Scientist: The target is a TNFR-Cys domain-containing protein from Nannospalax galili: MSATPESLSSCRLDEYRSARHCCKLCPAGEHVGESCVSPHTQGECAKCEPGTFTKSANGLDSCLLCSTCGDDQEMMAECTATRDRICQCRKGHFYHDPESSEICRQCTKCPPETSVLQECSSTADTVCSSAAP

The starting nanobody, numbered sequentially, is: QVQLVESGGGLVQAGGSLRLSCAASGSISSAQQVGWYRQAPGKQRELVAAISESGRRKYADSVKGRFTLSRDNAKNTVYLQMNSLKPEDTAVYYCNVRLLGQYWGQGTQVTVSS

Backbone model:
């Protein structure tokens, strides 16, 4: 047991560690403007600037940048102070594994000797039957 | 408190590649965001790439298709693979982890010569 818990050893679960104190978190849609001057109090919170958001209570000194939709995507919901922009693949494409460098891939077209078992959707590729005799 | 240590920066010719690493001293699996920012001289720090808590990756438009962000949770390490480097990628690259508070590494210099 060589390492002890780091920065949160003295802060409560609803607090973050500033330079000198444990401070109460700012609410979603806001970030820390000025850290607290007394332990266990809330400092000054500021609203997220346009184009940024925070989805939960936090001790961040700036909000997270909203996602932008790529050329192969369409926007399904705008970014708000509390919610990131929601993008979806355009018709004929589906969202590939988020660990891939490509966000959308073109839907598979089933070969003529097969049939479509499941239509392509924005989150799942076409599923084709096995080749028919 | 989480400490972040970057490595892998250096000098490279345009068109080359570098892989940056950021090792964290504690668990980052619950972070709201882990990723990389960069700051060129005289410019504001800008986001390069990030992984959200849901696992979704975000990239700056200027690096899409060239940079790939990955993480190894077992090693508490975040990687940035930078391919097809351009002189305009020259900057100090900072690892950033956003838990309840936020943590920054000290930065690693990347210089791309023509």
């Amino acid at each position: 047991m060589s390492a002890t818990p780091e920065s949160l050893s003295s802060c409560r679960l609803d607090e973050y560690r500033s330079a000198r104190h444990c401070c109460k978190l700012c609410p979603a849609g806001e970030h820390v403007g000025e850290s607290c001057v007394s332990p266990h109090t809330q400092g000054e919170c500021a609203k997220c600037e346009p184009g940024t958001f925070t989805k939960s209570a936090n001790g961040l000194d700036s909000c997270l940048l909203c996602s932008t939709c790529g050329d192969d995507q369409e926007m399904m919901a705008e970014c708000t102070a509390t919610r990131d922009r929601i993008c979806q693949c355009r018709k004929g494409h589906f969202y590939h594994d988020p660990e891939s460098s490509e966000i959308c891939r073109q839907c598979t077209k089933c070969p003529p000797e097969t049939s479509v078992l499941q239509e392509c959707s924005s989150t799942a590729d076409t599923v084709c039957s096995s080749a028919a005799p | 408190q989480v400490q972040l240590v970057e490595s892998g920066g250096g000098l490279v010719q345009a068109g080359g590649s570098l892989r940056l690493s950021c090792a964290a001293s504690g668990s980052i699996s619950s972070a709201q965001q882990v990723g990389w920012y960069r700051q060129a001289p005289g410019k504001q720090r800008e986001l390069v790439a990030a992984i959200s808590e849901s696992g979704r990756r975000k990239y700056a438009d200027s690096v899409k298709g060239r940079f790939t962000l990955s993480r190894d949770n077992a090693k508490n390490t975040v990687y940035l693979q930078m391919n097809s480097l351009k002189p305009e990628d020259t900057a100090v690259y900072y690892c950033n982890v956003r838990l309840l508070g936020q943590y920054w590494g000290q930065g690693t210099q990347v210089t791309v010569s023509s």

Colleague: All structures and binding effects here are computed predictions, not measurements.

Scientist: In the first trial, should I expect R98H with Y103S, both in CDR3, to change binding?

Colleague: Yes, for the worse, by prediction. R98 rests against target L60 and L64 and hydrogen-bonds to S62, while Y103 has no stable contact. The variant has no reliable pose, and neither mutation can be singled out.

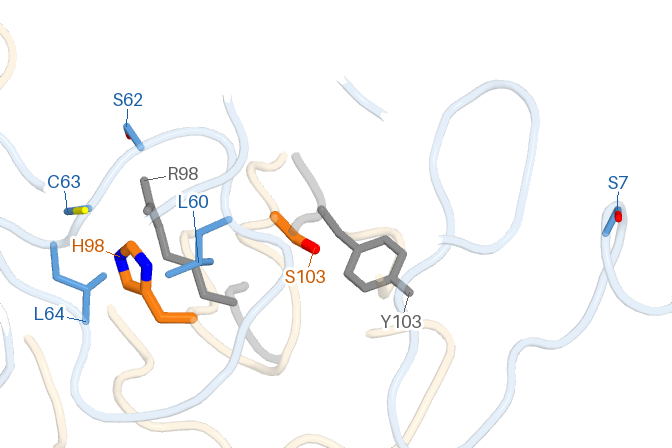
R98H and Y103S with target S7, L60, S62 and L64, showing old side chains in gray, new ones in orange and target residues in blue. These views use one predicted model apiece and draw its polar contacts as dashes; a bond that most other predictions lack is treated as absent in the text.

Scientist: Would L99S with Y103W, also in CDR3, be preferred over the start?

Colleague: No, neither is predicted to bind better. Position 99 only grazes the target either way, and 103 stays unengaged. Binder R98 gains a salt bridge to target D61 but loses contact with L64.

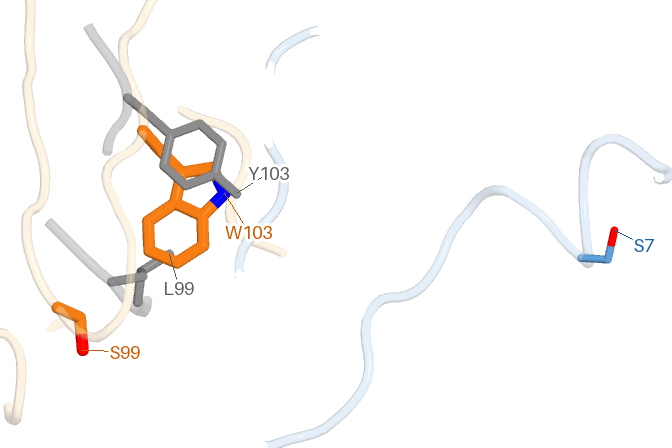
L99S and Y103W with target S7.

Scientist: Does R98Q alone make a better binder?

Colleague: No, a worse one in the prediction, with no dependable pose. Glutamine apparently cannot reproduce arginine's fit against target L60, S62 and L64.

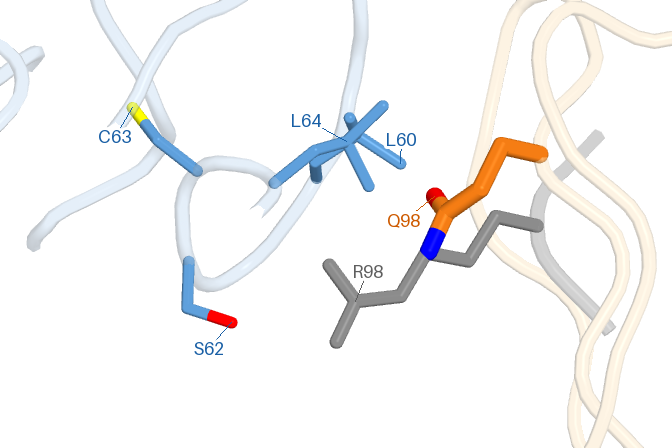
R98Q with target L60, S62 and L64.

Scientist: Is the binder worse after R57W in CDR2 and G101L in CDR3?

Colleague: Yes, predicted binding is worse. R57 lies against target E99, and G101 skims Y16, G59 and L60. Lost charge or added bulk could matter, but the variant's placement is too uncertain to tell.

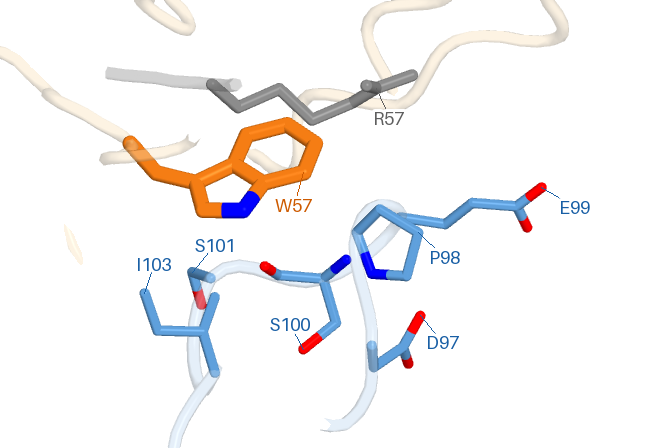
R57W with target P98, E99 and I103.

Scientist: Is Q32E in CDR1 with K58A in CDR2 favourable?

Colleague: It is predicted to be unfavourable, with no trustworthy pose. Q32 is peripheral, whereas K58 bonds to the backbone of target L65 and forms a salt bridge with D84. Alanine can do neither, though the new glutamate may also contribute.

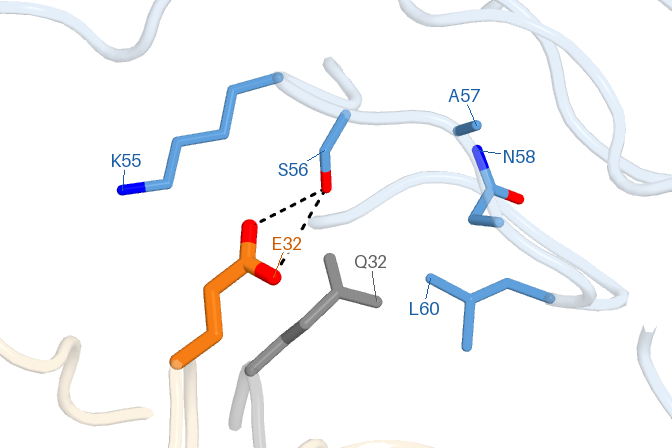
Q32E with target K55, A57, N58 and L60.

Scientist: After R56K in CDR2 and R98V, does the binder attach better?

Colleague: No, it is modelled about as before. Position 56 stays marginal. V98 gives up the hydrogen bonds to target S62 but still meets L60 and L64, so nonpolar contact may suffice here.

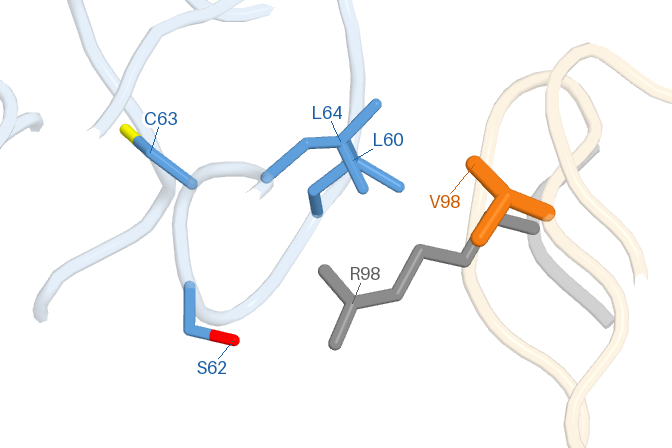
R98V with target L60, S62 and L64.

Scientist: Should R57F with Q102L, in CDR3, leave binding intact?

Colleague: No, predicted binding weakens, and no clear pose emerges. R57 meets target E99, and Q102 hydrogen-bonds to D61. Hydrophobic replacements plausibly suit these acidic partners poorly.

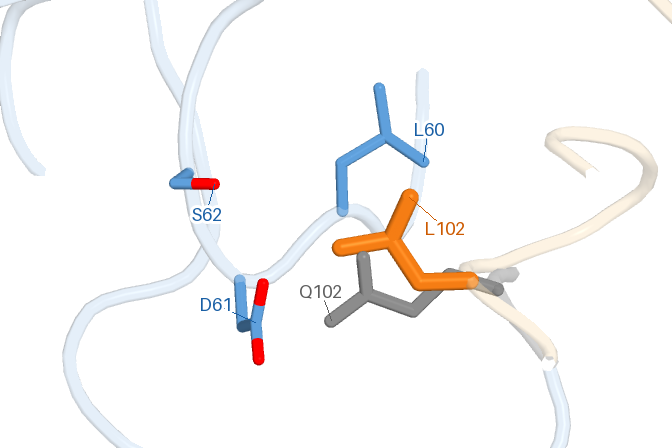
Q102L, laid onto the earlier design's pose, with target L60, D61 and S62.

Scientist: Would K58N with Q102S be preferred?

Colleague: Yes, it is predicted to bind better and becomes the working design. Binder N58 loses lysine's bonds and just brushes target T68, while S102 keeps the hydrogen bond to D61. The pose shifts, bringing binder Q32 against target L64 and R98 into a salt bridge with D61. That reseating may explain the gain, which belongs to the pair.

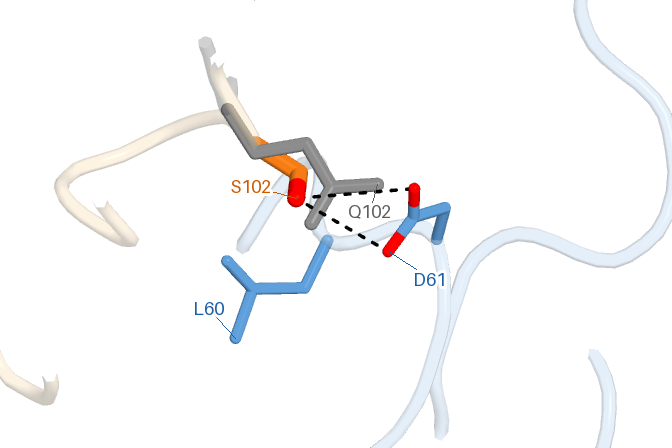
Q102S with target L60 and D61.

Scientist: Does adding L99I and S102D make a better binder?

Colleague: No, a far worse one by prediction, with no reliable pose. L99 hardly reaches target L60, but S102 bonds to D61. An aspartate there probably repels D61, although isoleucine's share is unknown.

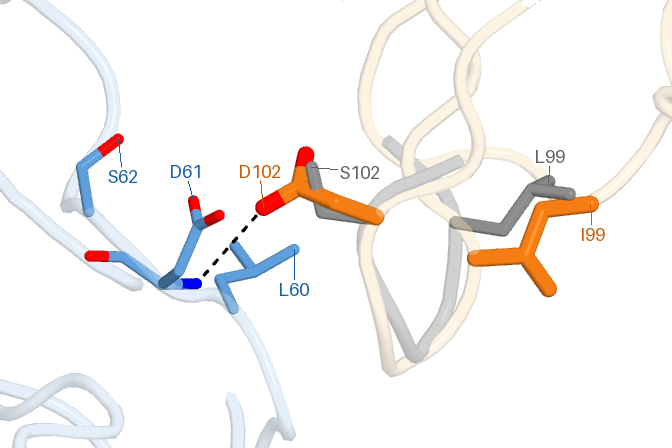
S102D and L99I with target L60, D61 and S62.

Scientist: Is the binder worse after E53S and S54N in CDR2?

Colleague: No, it is predicted to bind better, and both are kept. Binder position 53 loses its salt bridge to target K55, but 54 goes from grazing S67 to nestling against it with a hydrogen bond. Binder S52 also meets S67, and S102 adds a bond to target D61's backbone. Together these seem to outweigh the lost bridge.

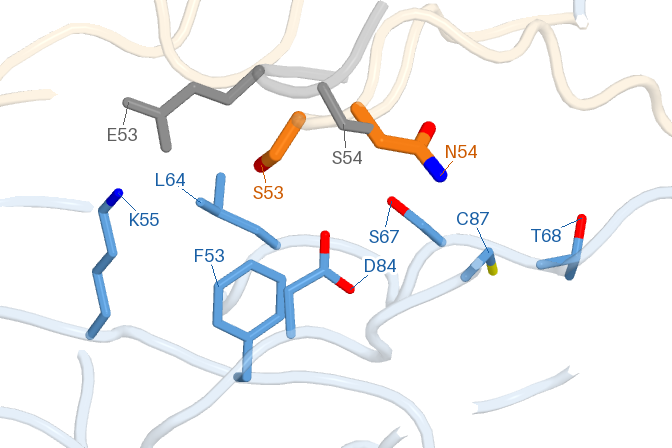
S54N and E53S with target K55, S67 and D84.

Scientist: Is A50V with N54L, both in CDR2, favourable?

Colleague: The prediction is neutral, so the working design stays. V50 only just reaches target L65, and L54 loses the S67 contacts. Binder N58 now leans on L65, perhaps compensating, so asparagine at 54 looks replaceable.

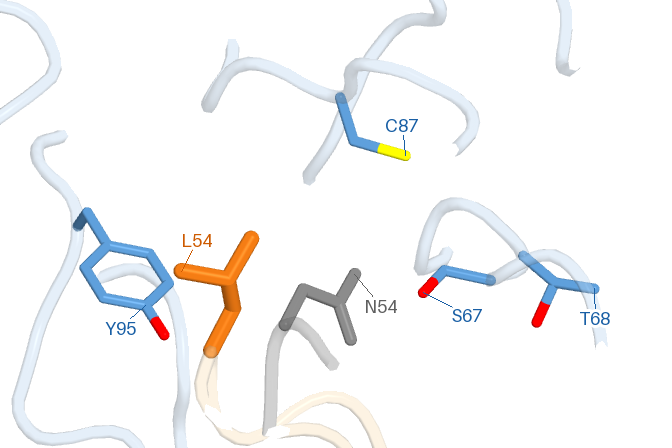
N54L with target S67, T68 and Y95.

Scientist: After A50E and G101P, does it attach better?

Colleague: No, far less well in the model, with no credible pose. A50 has no steady contact and G101 only skims target G59 and L60, so contacts don't explain it. A partly buried charge or a proline-constrained loop might.

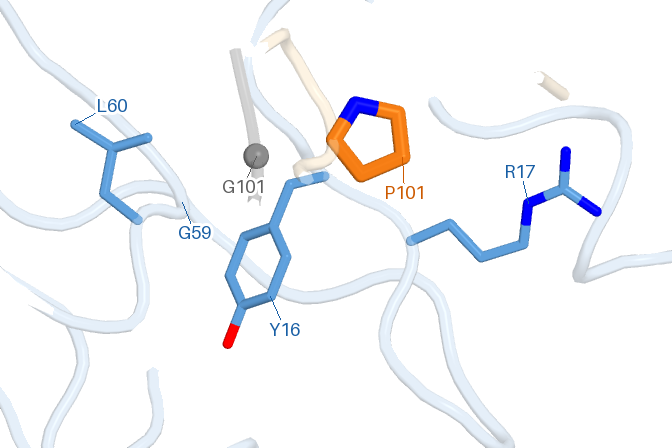
G101P, laid onto the earlier design's pose, with target Y16, G59 and L60.

Scientist: Should I expect L100T, in CDR3, to change binding?

Colleague: Yes, the prediction worsens. Threonine keeps the contact with target L25 and the backbone bond to G59, but binder S102 loses its bond to D61's backbone. The larger, more hydrophobic leucine may seat the loop better.

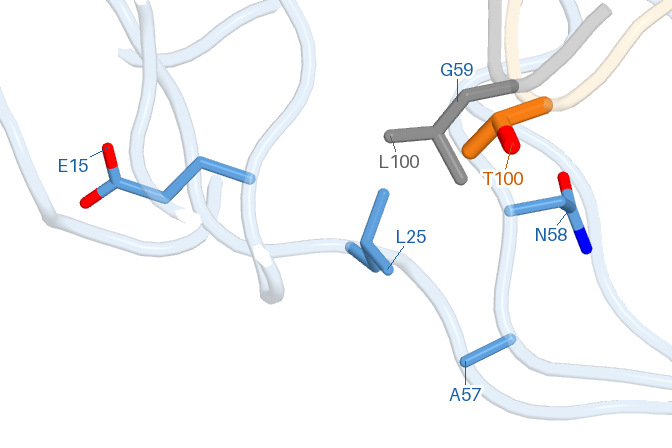
L100T with target L25 and G59.

Scientist: Would G55R in CDR2 with L99F be preferred?

Colleague: No, the working design is predicted to bind better. R55 makes fuller contact with target P98 than glycine does, and F99 remains marginal. However, binder S52 loses target S67 and S102 loosens its hold on D61, suggesting that added bulk unsettles both loops.

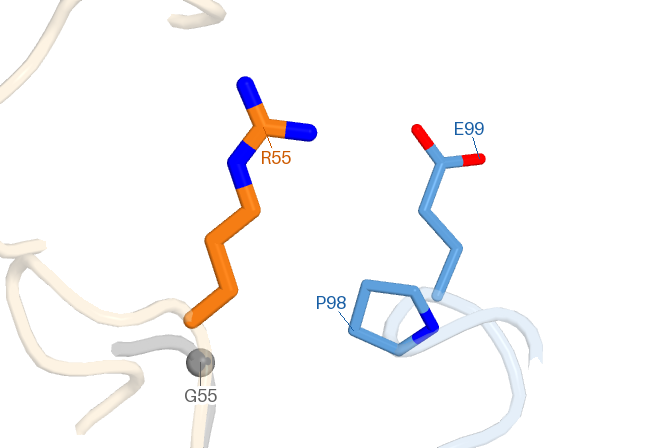
G55R with target P98 and E99.

Scientist: Does G101V make a better binder?

Colleague: Yes, by prediction, and it is carried forward. Where glycine only skims the surface, valine fits against target Y16 and G59, and binder N58 gains a hydrogen bond to T68. A compact hydrophobic group probably fills spare room. Leucine and proline fared poorly here, but each came with another mutation.

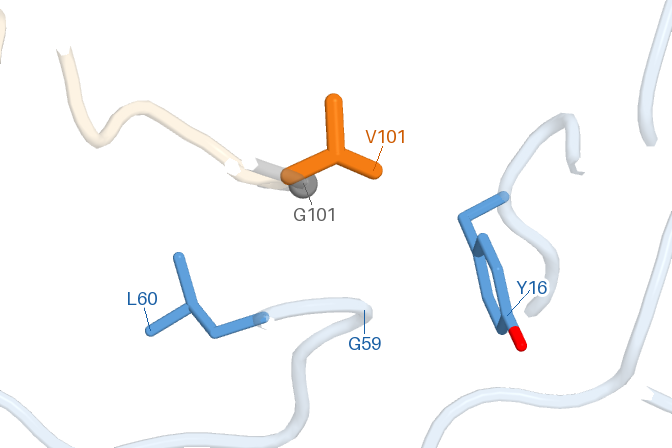
G101V with target Y16, G59 and L60.

Scientist: Is the binder worse after Q32K and R98S?

Colleague: No, predicted binding is about the same, and the working design stands. K32 keeps the contact with target L64. S98 loses the bonds to D61 and S62 and scarcely reaches the leucines. Binder S52 gains a hydrogen bond to target S67, while R57 loses E99. The contacts don't explain this tolerance, and they show that even nonpolar contact at 98 can be spared in this variant.

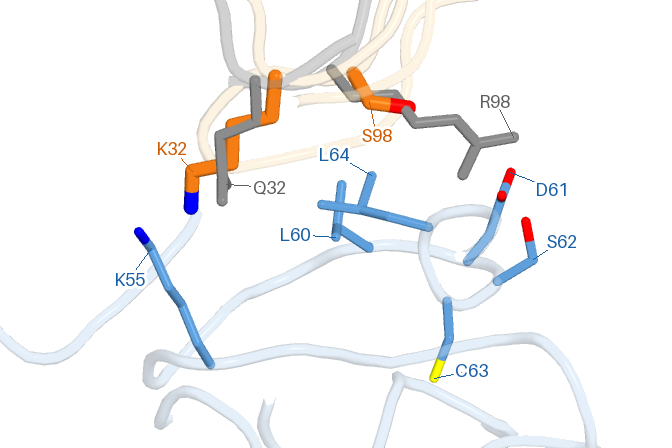
R98S and Q32K with target L60, D61, S62 and L64.

Scientist: Is R56N with N58Y favourable?

Colleague: No, unfavourable in the prediction. Binder position 56 trades contact with target I103 for hydrogen bonds to Q73 and T68's backbone, while 58 swaps its T68 bond for contact with L65. Binder R57 and N73 gain bonds around target E99, but S52 and N54 no longer sit snugly on S67. The new bonds apparently don't make up for the lost fit.

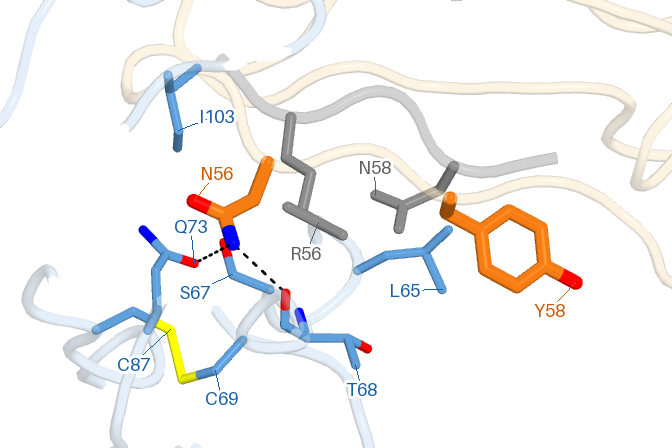
R56N and N58Y with target L65, T68, Q73 and I103.

Scientist: Which design is best overall?

Colleague: The one carrying E53S, S54N, K58N, G101V and Q102S. It is predicted to bind far better than the start, with moderate confidence in its interface: QVQLVESGGGLVQAGGSLRLSCAASGSISSAQQVGWYRQAPGKQRELVAAISSNGRRNYADSVKGRFTLSRDNAKNTVYLQMNSLKPEDTAVYYCNVRLLVSYWGQGTQVTVSS

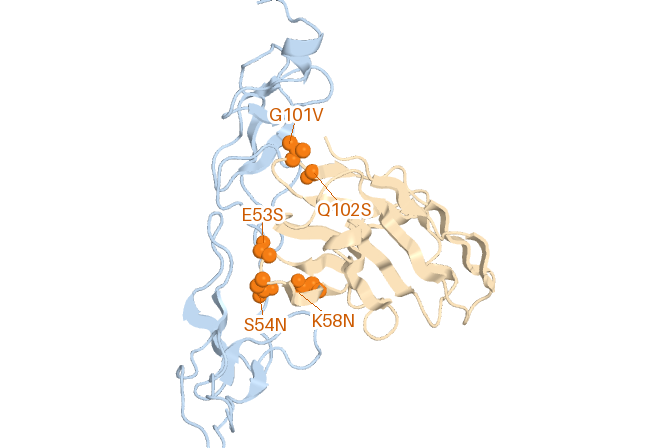
The final complex, with the target pale blue, the binder pale orange and side chains that differ from the start as orange spheres.

Scientist: What does this target want from a binder?

Colleague: The predictions favor a CDR3 with leucine at 100 against target L25, valine at 101 against Y16 and G59, and a small hydrogen-bonding residue at 102 for D61. Binder R98 spans target L60, D61, S62 and L64, though valine and serine are tolerated in paired mutations. Binder Q32, Q33 and framework L47 cover target L64 and L65.

In CDR2, they favor compact polar residues, with S52 and N54 at target S67 and N58 at T68, plus arginines at 56 and 57 for target I103 and E99.

They disfavor glutamine at binder position 98 and threonine at 100. From paired mutations, so less certainly, they also argue against acids at 50 or 102, proline at 101, leucine at 102, aromatics at 57 or 58, and bulk at 55.